The target is a glutaredoxin from Ornithinimicrobiaceae.

Target sequence: MPRATLLTTTACHLCEDAHQELSRRAGCGELSLEVVAVESDEGRALVATHRPAMFPLVLLDGRPLGHGRLSRRRLDAALRSGKVR

Starting antibody Fv, numbered sequentially along each chain: VH: EVQLQESGPSLVKPSQTLSLTCSVTGDSITYDSWSWIRKFPGNKLEYMGYIFLNGNTFYHPSLKSRISITRDTSKNQYYLQLNSVTTEDTATYYCARGTSNYWGQGTSVTVSS VL: DIVLTQSPATLSVTPGDSVSLSCRASQSVSRLLHWYQQKSHESPRLLIKYANQLDSGIPSRFSGSGSGTDFTLSINSVETEDFGMYFCQQSLSSTKTFGGGTKLEIK

Backbone model:
Amino acid sequence: MPRATLLTTTACHLCEDAHQELSRRAGCGELSLEVVAVESDEGRALVATHRPAMFPLVLLDGRPLGHGRLSRRRLDAALRSGKVR
Amino acid sequence: EVQLQESGPSLVKPSQTLSLTCSVTGDSITYDSWSWIRKFPGNKLEYMGYIFLNGNTFYHPSLKSRISITRDTSKNQYYLQLNSVTTEDTATYYCARGTSNYWGQGTSVTVSS
Amino acid sequence: DIVLTQSPATLSVTPGDSVSLSCRASQSVSRLLHWYQQKSHESPRLLIKYANQLDSGIPSRFSGSGSGTDFTLSINSVETEDFGMYFCQQSLSSTKTFGGGTKLEIK
Repeated sequence: MPRATLLTTTACHLCEDAHQELSRRAGCGELSLEVVAVESDEGRALVATHRPAMFPLVLLDGRPLGHGRLSRRRLDAALRSGKVR
Repeated sequence: EVQLQESGPSLVKPSQTLSLTCSVTGDSITYDSWSWIRKFPGNKLEYMGYIFLNGNTFYHPSLKSRISITRDTSKNQYYLQLNSVTTEDTATYYCARGTSNYWGQGTSVTVSS
Repeated sequence: DIVLTQSPATLSVTPGDSVSLSCRASQSVSRLLHWYQQKSHESPRLLIKYANQLDSGIPSRFSGSGSGTDFTLSINSVETEDFGMYFCQQSLSSTKTFGGGTKLEIK
């Protein structure tokens, strides 16, 4: 099962939108979801590694899917690629 | 379903090294934080340390000189080594994922002569 | 280390009572405060994450509130299966810490 990591900050409506969509997919069994707060030491390490220009940052199986507004199209494509391989 | 299971000795002599294994099924250990936590007699919990998704380790400062957490991604296992144990290390040891969605059943370890 | 101080140490109640458990942090942990339940001979069970988010499968009689340094776990109408230990845990620092625990016991 693919693993999504959602790197979030406070007062971020794009983060709330992404969390709702990823939670919906997790509930359907399409992925598992971990939420990491940017202010944690782990979140700071992810920022240092991936240097996102904006939040949220979404990783799929440890690789960046994107930052900012979550693209359902990119997510669907990445989930299809993982399943095929 | 994610499952974690601790394994290792239940009795260790003082000054020896305690070595425990956490076997993980239903998830890959390469994409999360994987922790060791222990419960002392008297119901006190200590977060001993964890291995983060990028492979970096983080340890409680009081244990830093004698703790090692490692992983084997091909076996989907991660390990605790605690050197130079004393009776103060007698506890139930747990492995856990992330901010603790999932825990093993725990393994009781006694340090005694 | 971030010290988490839980109070009271023991709380004796009758089933049906509503209760609140306190966790106070020595410095701000933002929203990164989590609550666990541990019954005798069981592994800890996550109840609340990020101060106020109920974990999947946890009864709605459990709720959490607070941010920064002061946090509360509330149980509305305690049931017999709720007796046991309750721990708060912070995840702001890479040195993760637990509170000392509150024992919820039958009066």

Every structure and effect reported here comes from a prediction model, not from measurement.

## Variant 1: Both chains

The edits are heavy Y31->K/Y50->H/F52->R and light L32->R. Heavy Y31, in CDR-H1, rests against target R3, D61 and G62 and hydrogen bonds to the D61 backbone. In CDR-H2, heavy Y50 hydrogen bonds to target E42, while heavy F52 lies against E42 and L46. Light L32, in CDR-L1, touches target A37 and S40.

Judged against the starting design, the predicted effect on binding is a large reduction. The model cannot place the variant reliably. Replacing so much aromatic and aliphatic surface with polar or charged groups probably costs packing, though no one edit can be blamed. The starting design remains the incumbent, the best so far.

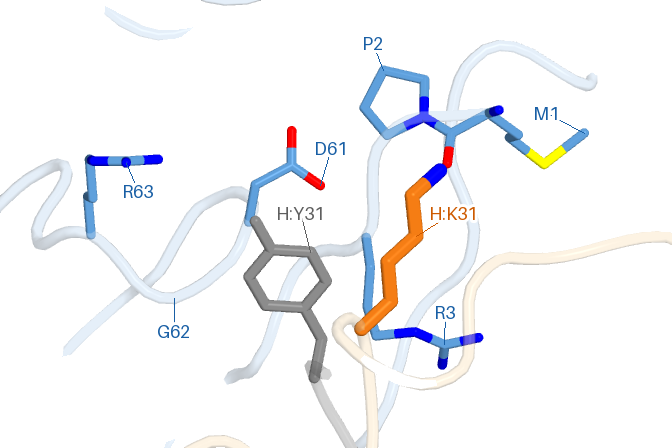
Heavy Y31->K is overlaid on the earlier pose near target R3, D61 and G62, with the old side chain gray, the new one orange and the target blue. Dashes in these pictures mark polar contacts in a single prediction; the text follows the consensus of the predictions, so the two can differ.

## Variant 2: Heavy 101

Heavy N101->D changes a CDR-H3 residue that has no consistent contact with the target.

The edit appears inconsequential for predicted binding. The aspartate makes no consistent contact either, so its charge probably has little to act on. The incumbent keeps N101.

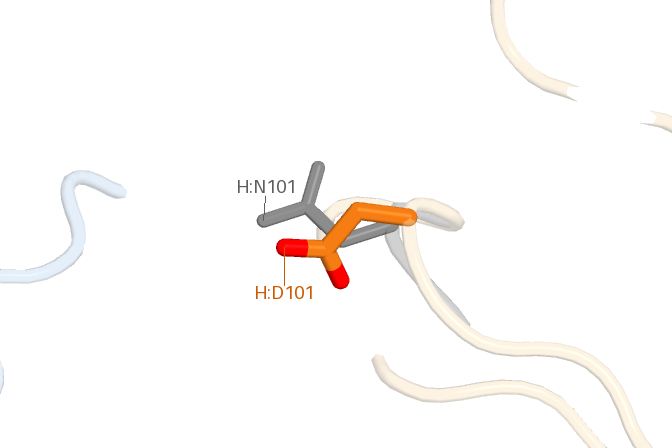
Heavy N101->D is shown with no target residue near enough to draw.

## Variant 3: CDR-H2, CDR-L1 and CDR-L3

Heavy F52->L comes with light R31->Y/S93->T/S94->D. Heavy F52 contacts target E42 and L46, and light R31 has no lasting partner. In CDR-L3, light S93 grazes target D41, while light S94 hydrogen bonds to it through both backbone and side chain.

The variant shows greatly reduced binding in the model, which finds no dependable pose. An aspartate at light 94 could repel target D41, and leucine offers less surface than phenylalanine, but these effects cannot be separated. The whole set is discarded.

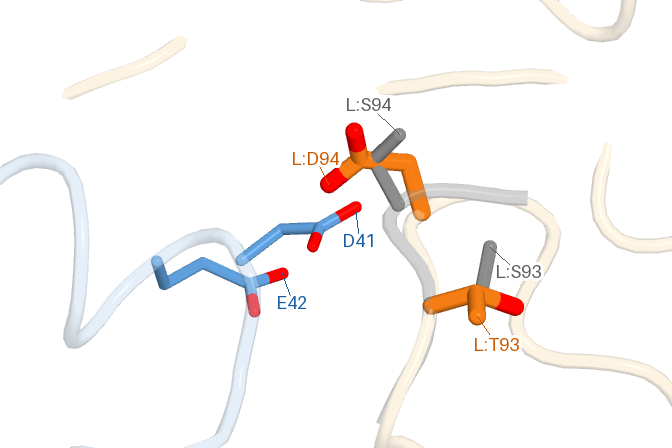
Light S93->T/S94->D is overlaid on the earlier pose beside target D41 and E42.

## Variant 4: Light 31

Light R31->N puts a short, neutral amide in place of a CDR-L1 arginine that holds no persistent contact with the target.

The predicted binding call is a large loss. No reliable pose emerges, and the contacts do not explain why. A residue with no clear partner can evidently still matter to the prediction. The incumbent stands.

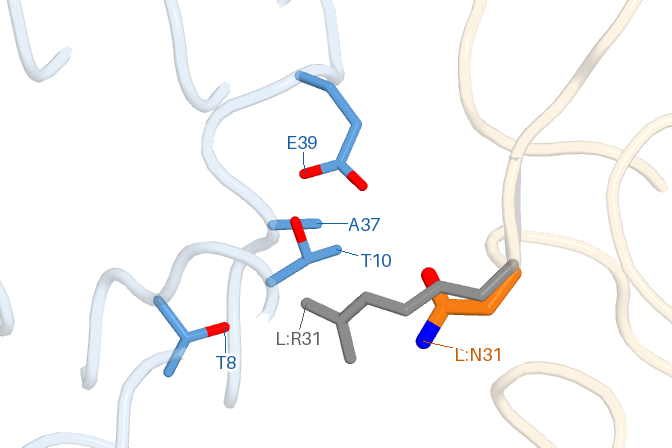
Light R31->N is overlaid on the earlier pose near target T8, T10, A37 and E39.

## Variant 5: Light 31 and 32

Light R31->Y/L32->F changes neighboring CDR-L1 residues. R31 has no regular partner, and L32 lies against target A37 and S40.

We would expect this variant to bind more strongly than the incumbent. Light Y31 now rests on target H19, in a helix, and light F32 covers the strand residues V35, V36 and A37. Heavy Y31 gives up its hydrogen bond to the target D61 backbone. Broad rings plausibly suit a histidine and a run of small nonpolar side chains, although the credit belongs to the pair. This variant becomes the incumbent.

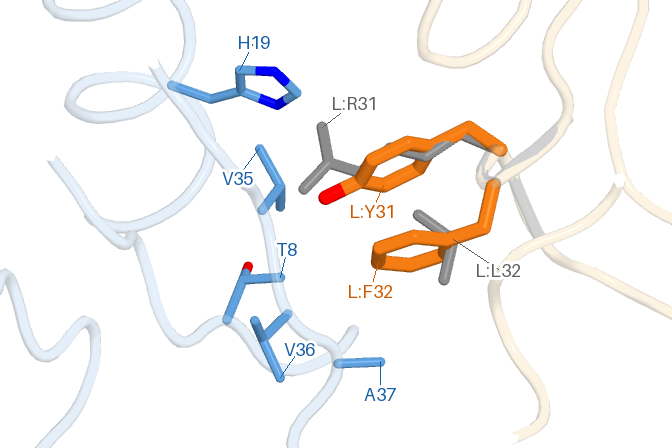
Light R31->Y/L32->F is shown with target H19, V35, V36 and A37.

## Variant 6: CDR-H1 and CDR-H2

The edits are heavy Y31->T/D32->S/Y50->F/F52->Y. Y31 contacts target R3, D61 and G62. D32 forms a salt bridge with target R3 but also sits near the like-charged E34. Y50 hydrogen bonds to target E42, and F52 touches E42 and L46.

Of the two designs, the better predicted binder is the incumbent. Heavy T31 makes a backbone hydrogen bond to target R3 but leaves D61 and G62, and heavy S32 only brushes R3. Heavy F50 still meets target E42 without a hydroxyl to bond it, while heavy Y52 keeps the old contacts. Hydrogen bonds from heavy S28 to target R3 and from heavy S33 to target E34 also disappear. Lost packing and hydrogen bonding may together account for the decline, and none of the edits is kept.

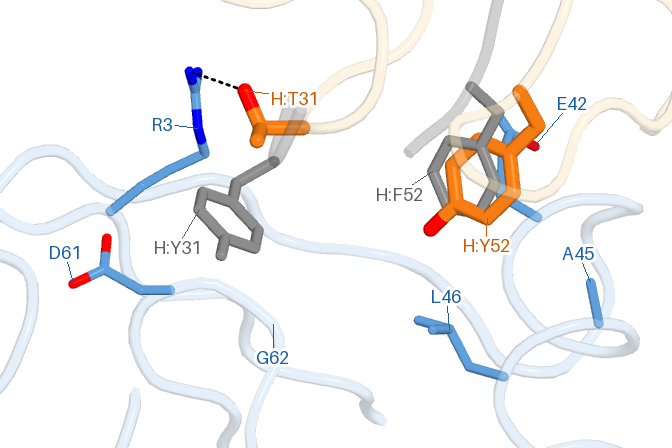
Heavy Y31->T/F52->Y is shown with target R3, E42, L46, D61 and G62.

## Variant 7: Heavy 32

Heavy D32->G removes the side chain that pairs with target R3 and lies close to target E34.

Relative to the incumbent, the predicted effect on binding is an improvement. The glycine makes only glancing contact with either residue. Heavy S33 gains a backbone hydrogen bond to target E34, heavy R97 settles against R3, and heavy Y31 recovers its bond to the D61 backbone, although heavy S28 loses its bond to R3.

A salt bridge has to be weighed with its surroundings. Here the repulsion from target E34 may have cost more than the pairing with R3 earned, and glycine's flexibility may also help the loop settle. The edit is carried forward.

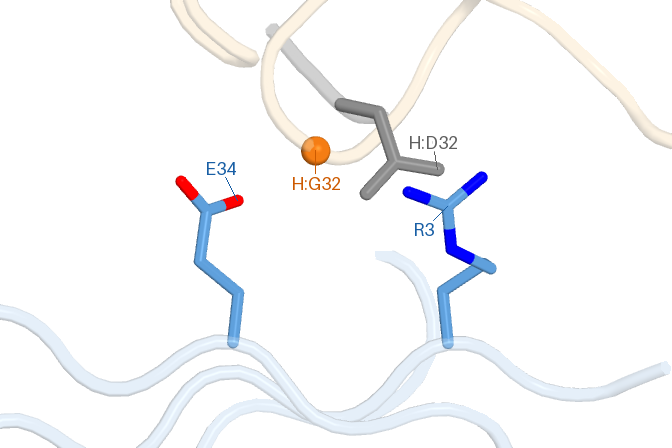
Heavy D32->G is shown with target R3 and E34.

## Variant 8: Heavy 31 and 52

Heavy Y31->L/F52->R replaces two rings. Y31 lies on target R3, D61 and G62 and bonds to the D61 backbone, while F52 now contacts target V36, E42 and L46.

The pair appears severely detrimental to predicted binding, and the model reaches no trustworthy pose. Arginine might seem a natural partner for target E42, but it would also bring charge against the nonpolar V36 and L46. Leucine, meanwhile, lacks the tyrosine's reach and hydroxyl. Either edit could be responsible, and both are dropped.

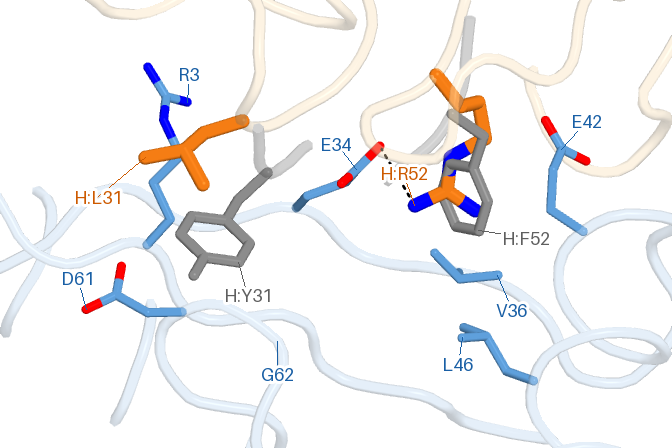
Heavy Y31->L/F52->R is shown with target R3, V36, E42, L46, D61 and G62.

## Variant 9: Heavy 58

Heavy F58->Y adds a hydroxyl to a CDR-H2 ring that lies against the helical target residues D41 and E42.

The variant shows improved binding in the prediction. The tyrosine keeps the same partners, heavy Y50 gains packing against target E42, and light S94 loses a hydrogen bond to D41. A ring with a polar edge may suit this acidic surface better, but no new hydrogen bond appears to confirm that. Y58 joins the incumbent.

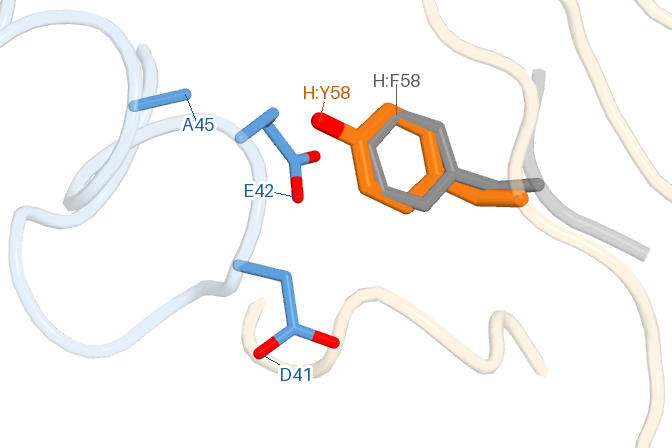
Heavy F58->Y is shown with target D41, E42 and A45.

## Variant 10: CDR-H1, CDR-L2 and CDR-L3

Heavy G32->L is combined with light Q53->E/S91->D/K96->R. Heavy G32 skims target R3 and E34. Light Q53, in CDR-L2, hydrogen bonds to target H19 and S23. In CDR-L3, light S91 has no stable contact, and light K96 forms a salt bridge with target E42.

The predicted binding call is a gain. Light R96 bridges both target E34 and E42, and heavy L32 lies against R3 without restoring a negative charge near E34. Light E53 keeps the bonds to target H19 and S23, and light D91 remains without a partner. Heavy D27 gains a salt bridge to target R3 and heavy R97 no longer crowds that like charge, though heavy Y31 loses its bond to D61.

Arginine's broad guanidinium group can serve two carboxylates, which makes it a plausible contributor, but this variant isolates no single edit. All four pass into the new incumbent.

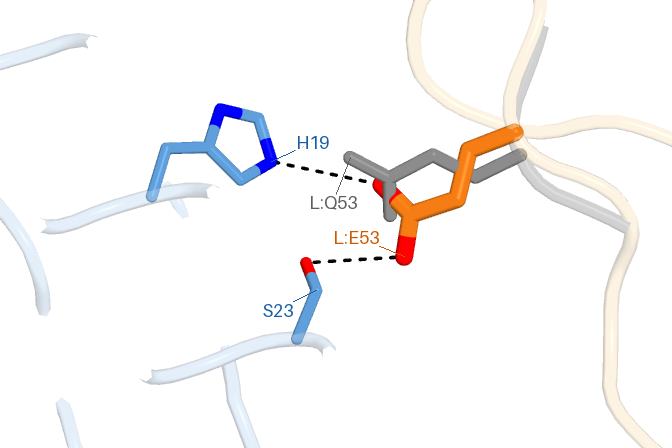
Light Q53->E is shown with target H19 and S23.

## Variant 11: Heavy 52

Heavy F52->L exchanges the ring that touches target V36, E42 and L46 for a smaller, branched side chain.

We would expect binding to be far weaker than the incumbent's. The leucine contacts target D41 and E42, leaving V36 and L46, and the whole pose shifts. Heavy Y31 moves from target D61 and G62 to T5 and E34, and heavy L32 moves from R3 to V36. Hydrophobicity alone seems insufficient, since the ring's size and flat shape probably hold the antibody in register. This edit may also have contributed to the result in variant 3. F52 stays.

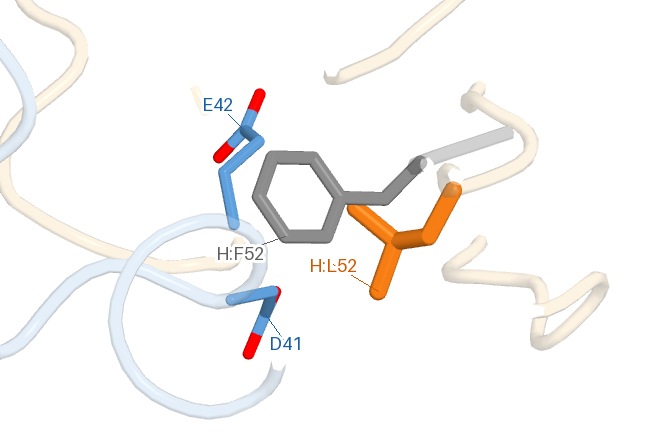
Heavy F52->L is shown with target D41 and E42.

## Variant 12: Heavy 27 and 58

Heavy D27->Q/Y58->H alters the CDR-H1 aspartate paired with target R3 and the tyrosine resting on target D41 and E42.

Between this variant and the incumbent, the model favors the incumbent by a wide margin. Heavy Q27 touches target R3 and hydrogen bonds to target S32, but cannot form a salt bridge. Heavy H58 reaches only E42, and light R96 loses its salt bridge to that residue. New contacts from heavy Y31 to target D61 and light L92 to target E39 apparently do not make up for the lost charge pairing and ring coverage. Neither edit is retained.

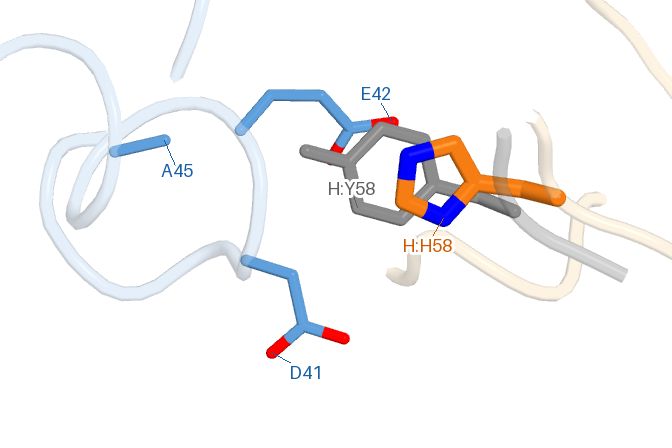
Heavy Y58->H is shown with target D41, E42 and A45.

## Variant 13: Light 56

Light S56->R lengthens a CDR-L2 residue that makes faint contact with target G27.

Measured by prediction against the incumbent, the effect on binding is neutral. The arginine hydrogen bonds to the target G27 backbone, but a peripheral bond from a flexible side chain probably earns little over a bond to water. The incumbent keeps S56.

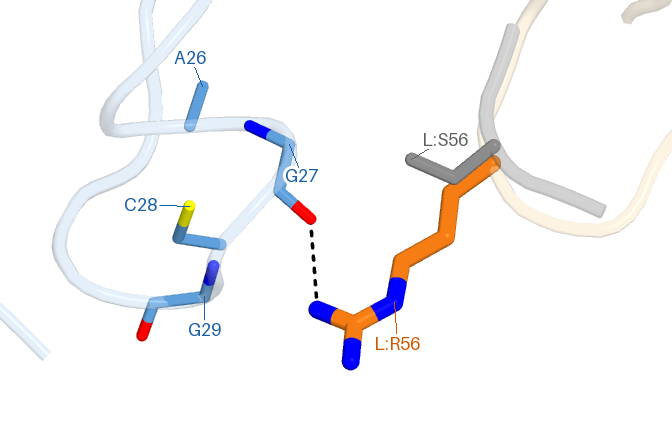
Light S56->R is shown with target A26, G27, C28 and G29.

## Variant 14: Light 96

Light R96->L places a nonpolar side chain where arginine forms salt bridges with target E34 and E42.

The edit appears highly detrimental to predicted binding, leaving no credible pose. Leucine cannot pair with either glutamate, so both would probably face the antibody without a countercharge. This single edit supports the need for a positive residue here, and R96 is retained.

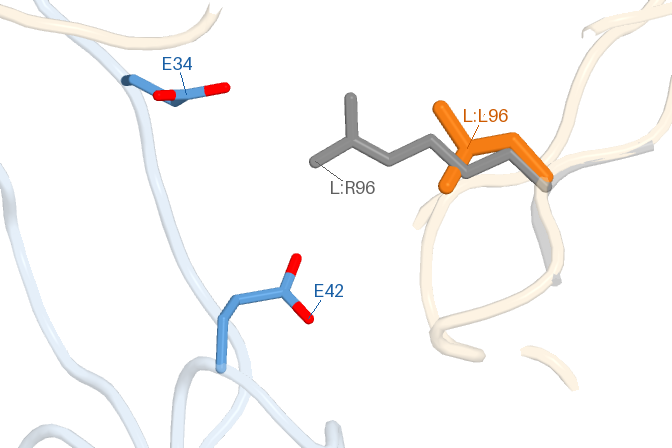
Light R96->L is overlaid on the earlier pose beside target E34 and E42.

## Variant 15: Heavy 54

Heavy N54->G removes a CDR-H2 side chain that just reaches target A45.

The variant shows essentially unchanged binding in the model. The slight contact disappears, which suggests that it contributed little. The incumbent is unaltered.

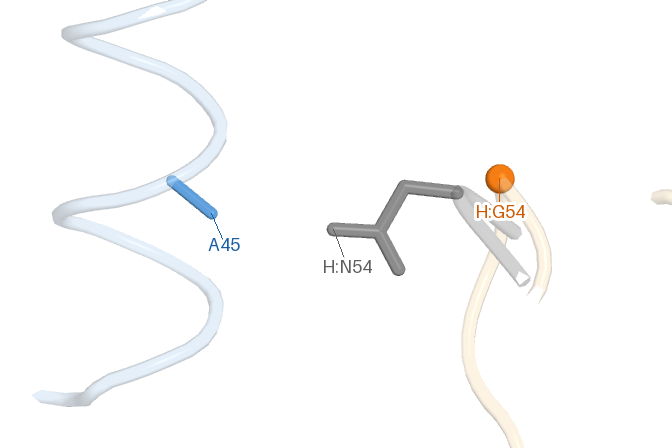
Heavy N54->G is shown with target A45.

## Variant 16: Heavy 58

Heavy Y58->M substitutes a flexible thioether chain for the ring lying across target D41 and E42.

The predicted binding call is a large loss. Methionine touches D41 but not E42, even as heavy L32 gains contact with target E34 and light S94 gains a hydrogen bond to D41. Phenylalanine and tyrosine each span both acidic residues, whereas histidine and methionine reach only one, so a full-sized ring seems to matter. The edit is discarded.

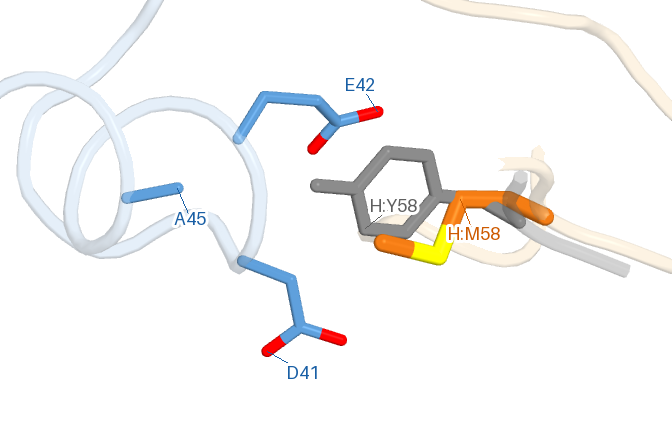
Heavy Y58->M is shown with target D41, E42 and A45.

## The resulting design

The best design overall is variant 10, which carries heavy D32->L/F58->Y and light R31->Y/L32->F/Q53->E/S91->D/K96->R. Its interface is modelled with confidence, and it is predicted to bind far better than the starting design.

Final sequence: VH: EVQLQESGPSLVKPSQTLSLTCSVTGDSITYLSWSWIRKFPGNKLEYMGYIFLNGNTYYHPSLKSRISITRDTSKNQYYLQLNSVTTEDTATYYCARGTSNYWGQGTSVTVSS VL: DIVLTQSPATLSVTPGDSVSLSCRASQSVSYFLHWYQQKSHESPRLLIKYANELDSGIPSRFSGSGSGTDFTLSINSVETEDFGMYFCQQDLSSTRTFGGGTKLEIK

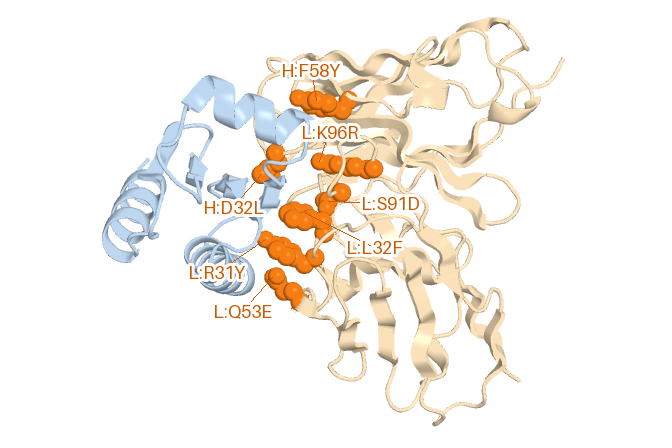
The final complex is shown with the target pale blue, the binder pale orange and the side chains that differ from the start as orange spheres.

## What the target wants

The predictions favor a positive charge at light 96, where arginine serves target E34 and E42, with aromatic rings packed nearby. Phenylalanine at heavy 52 covers target V36, E42 and L46, and tyrosine at heavy 58 spans D41 and E42. Single edits support all three positions. Heavy Y50 and light S94 add hydrogen bonds to the same acidic helix, though neither is tested alone.

Around target R3, the favored arrangement is an aspartate at heavy 27, a tyrosine at heavy 31 and an uncharged residue at heavy 32, beside heavy S33 and its bonds to target E34. Along target H19 and V35 to A37, the model prefers the aromatic pair at light 31 and 32, accompanied by light Y50 and a hydrogen bonding side chain at light 53.

The predictions argue against an acid at heavy 32, nonaromatic replacements at heavy 52 or 58, a nonpolar residue at light 96 and asparagine at light 31. The edits tried at heavy 54, heavy 101 and light 56 make little predicted difference.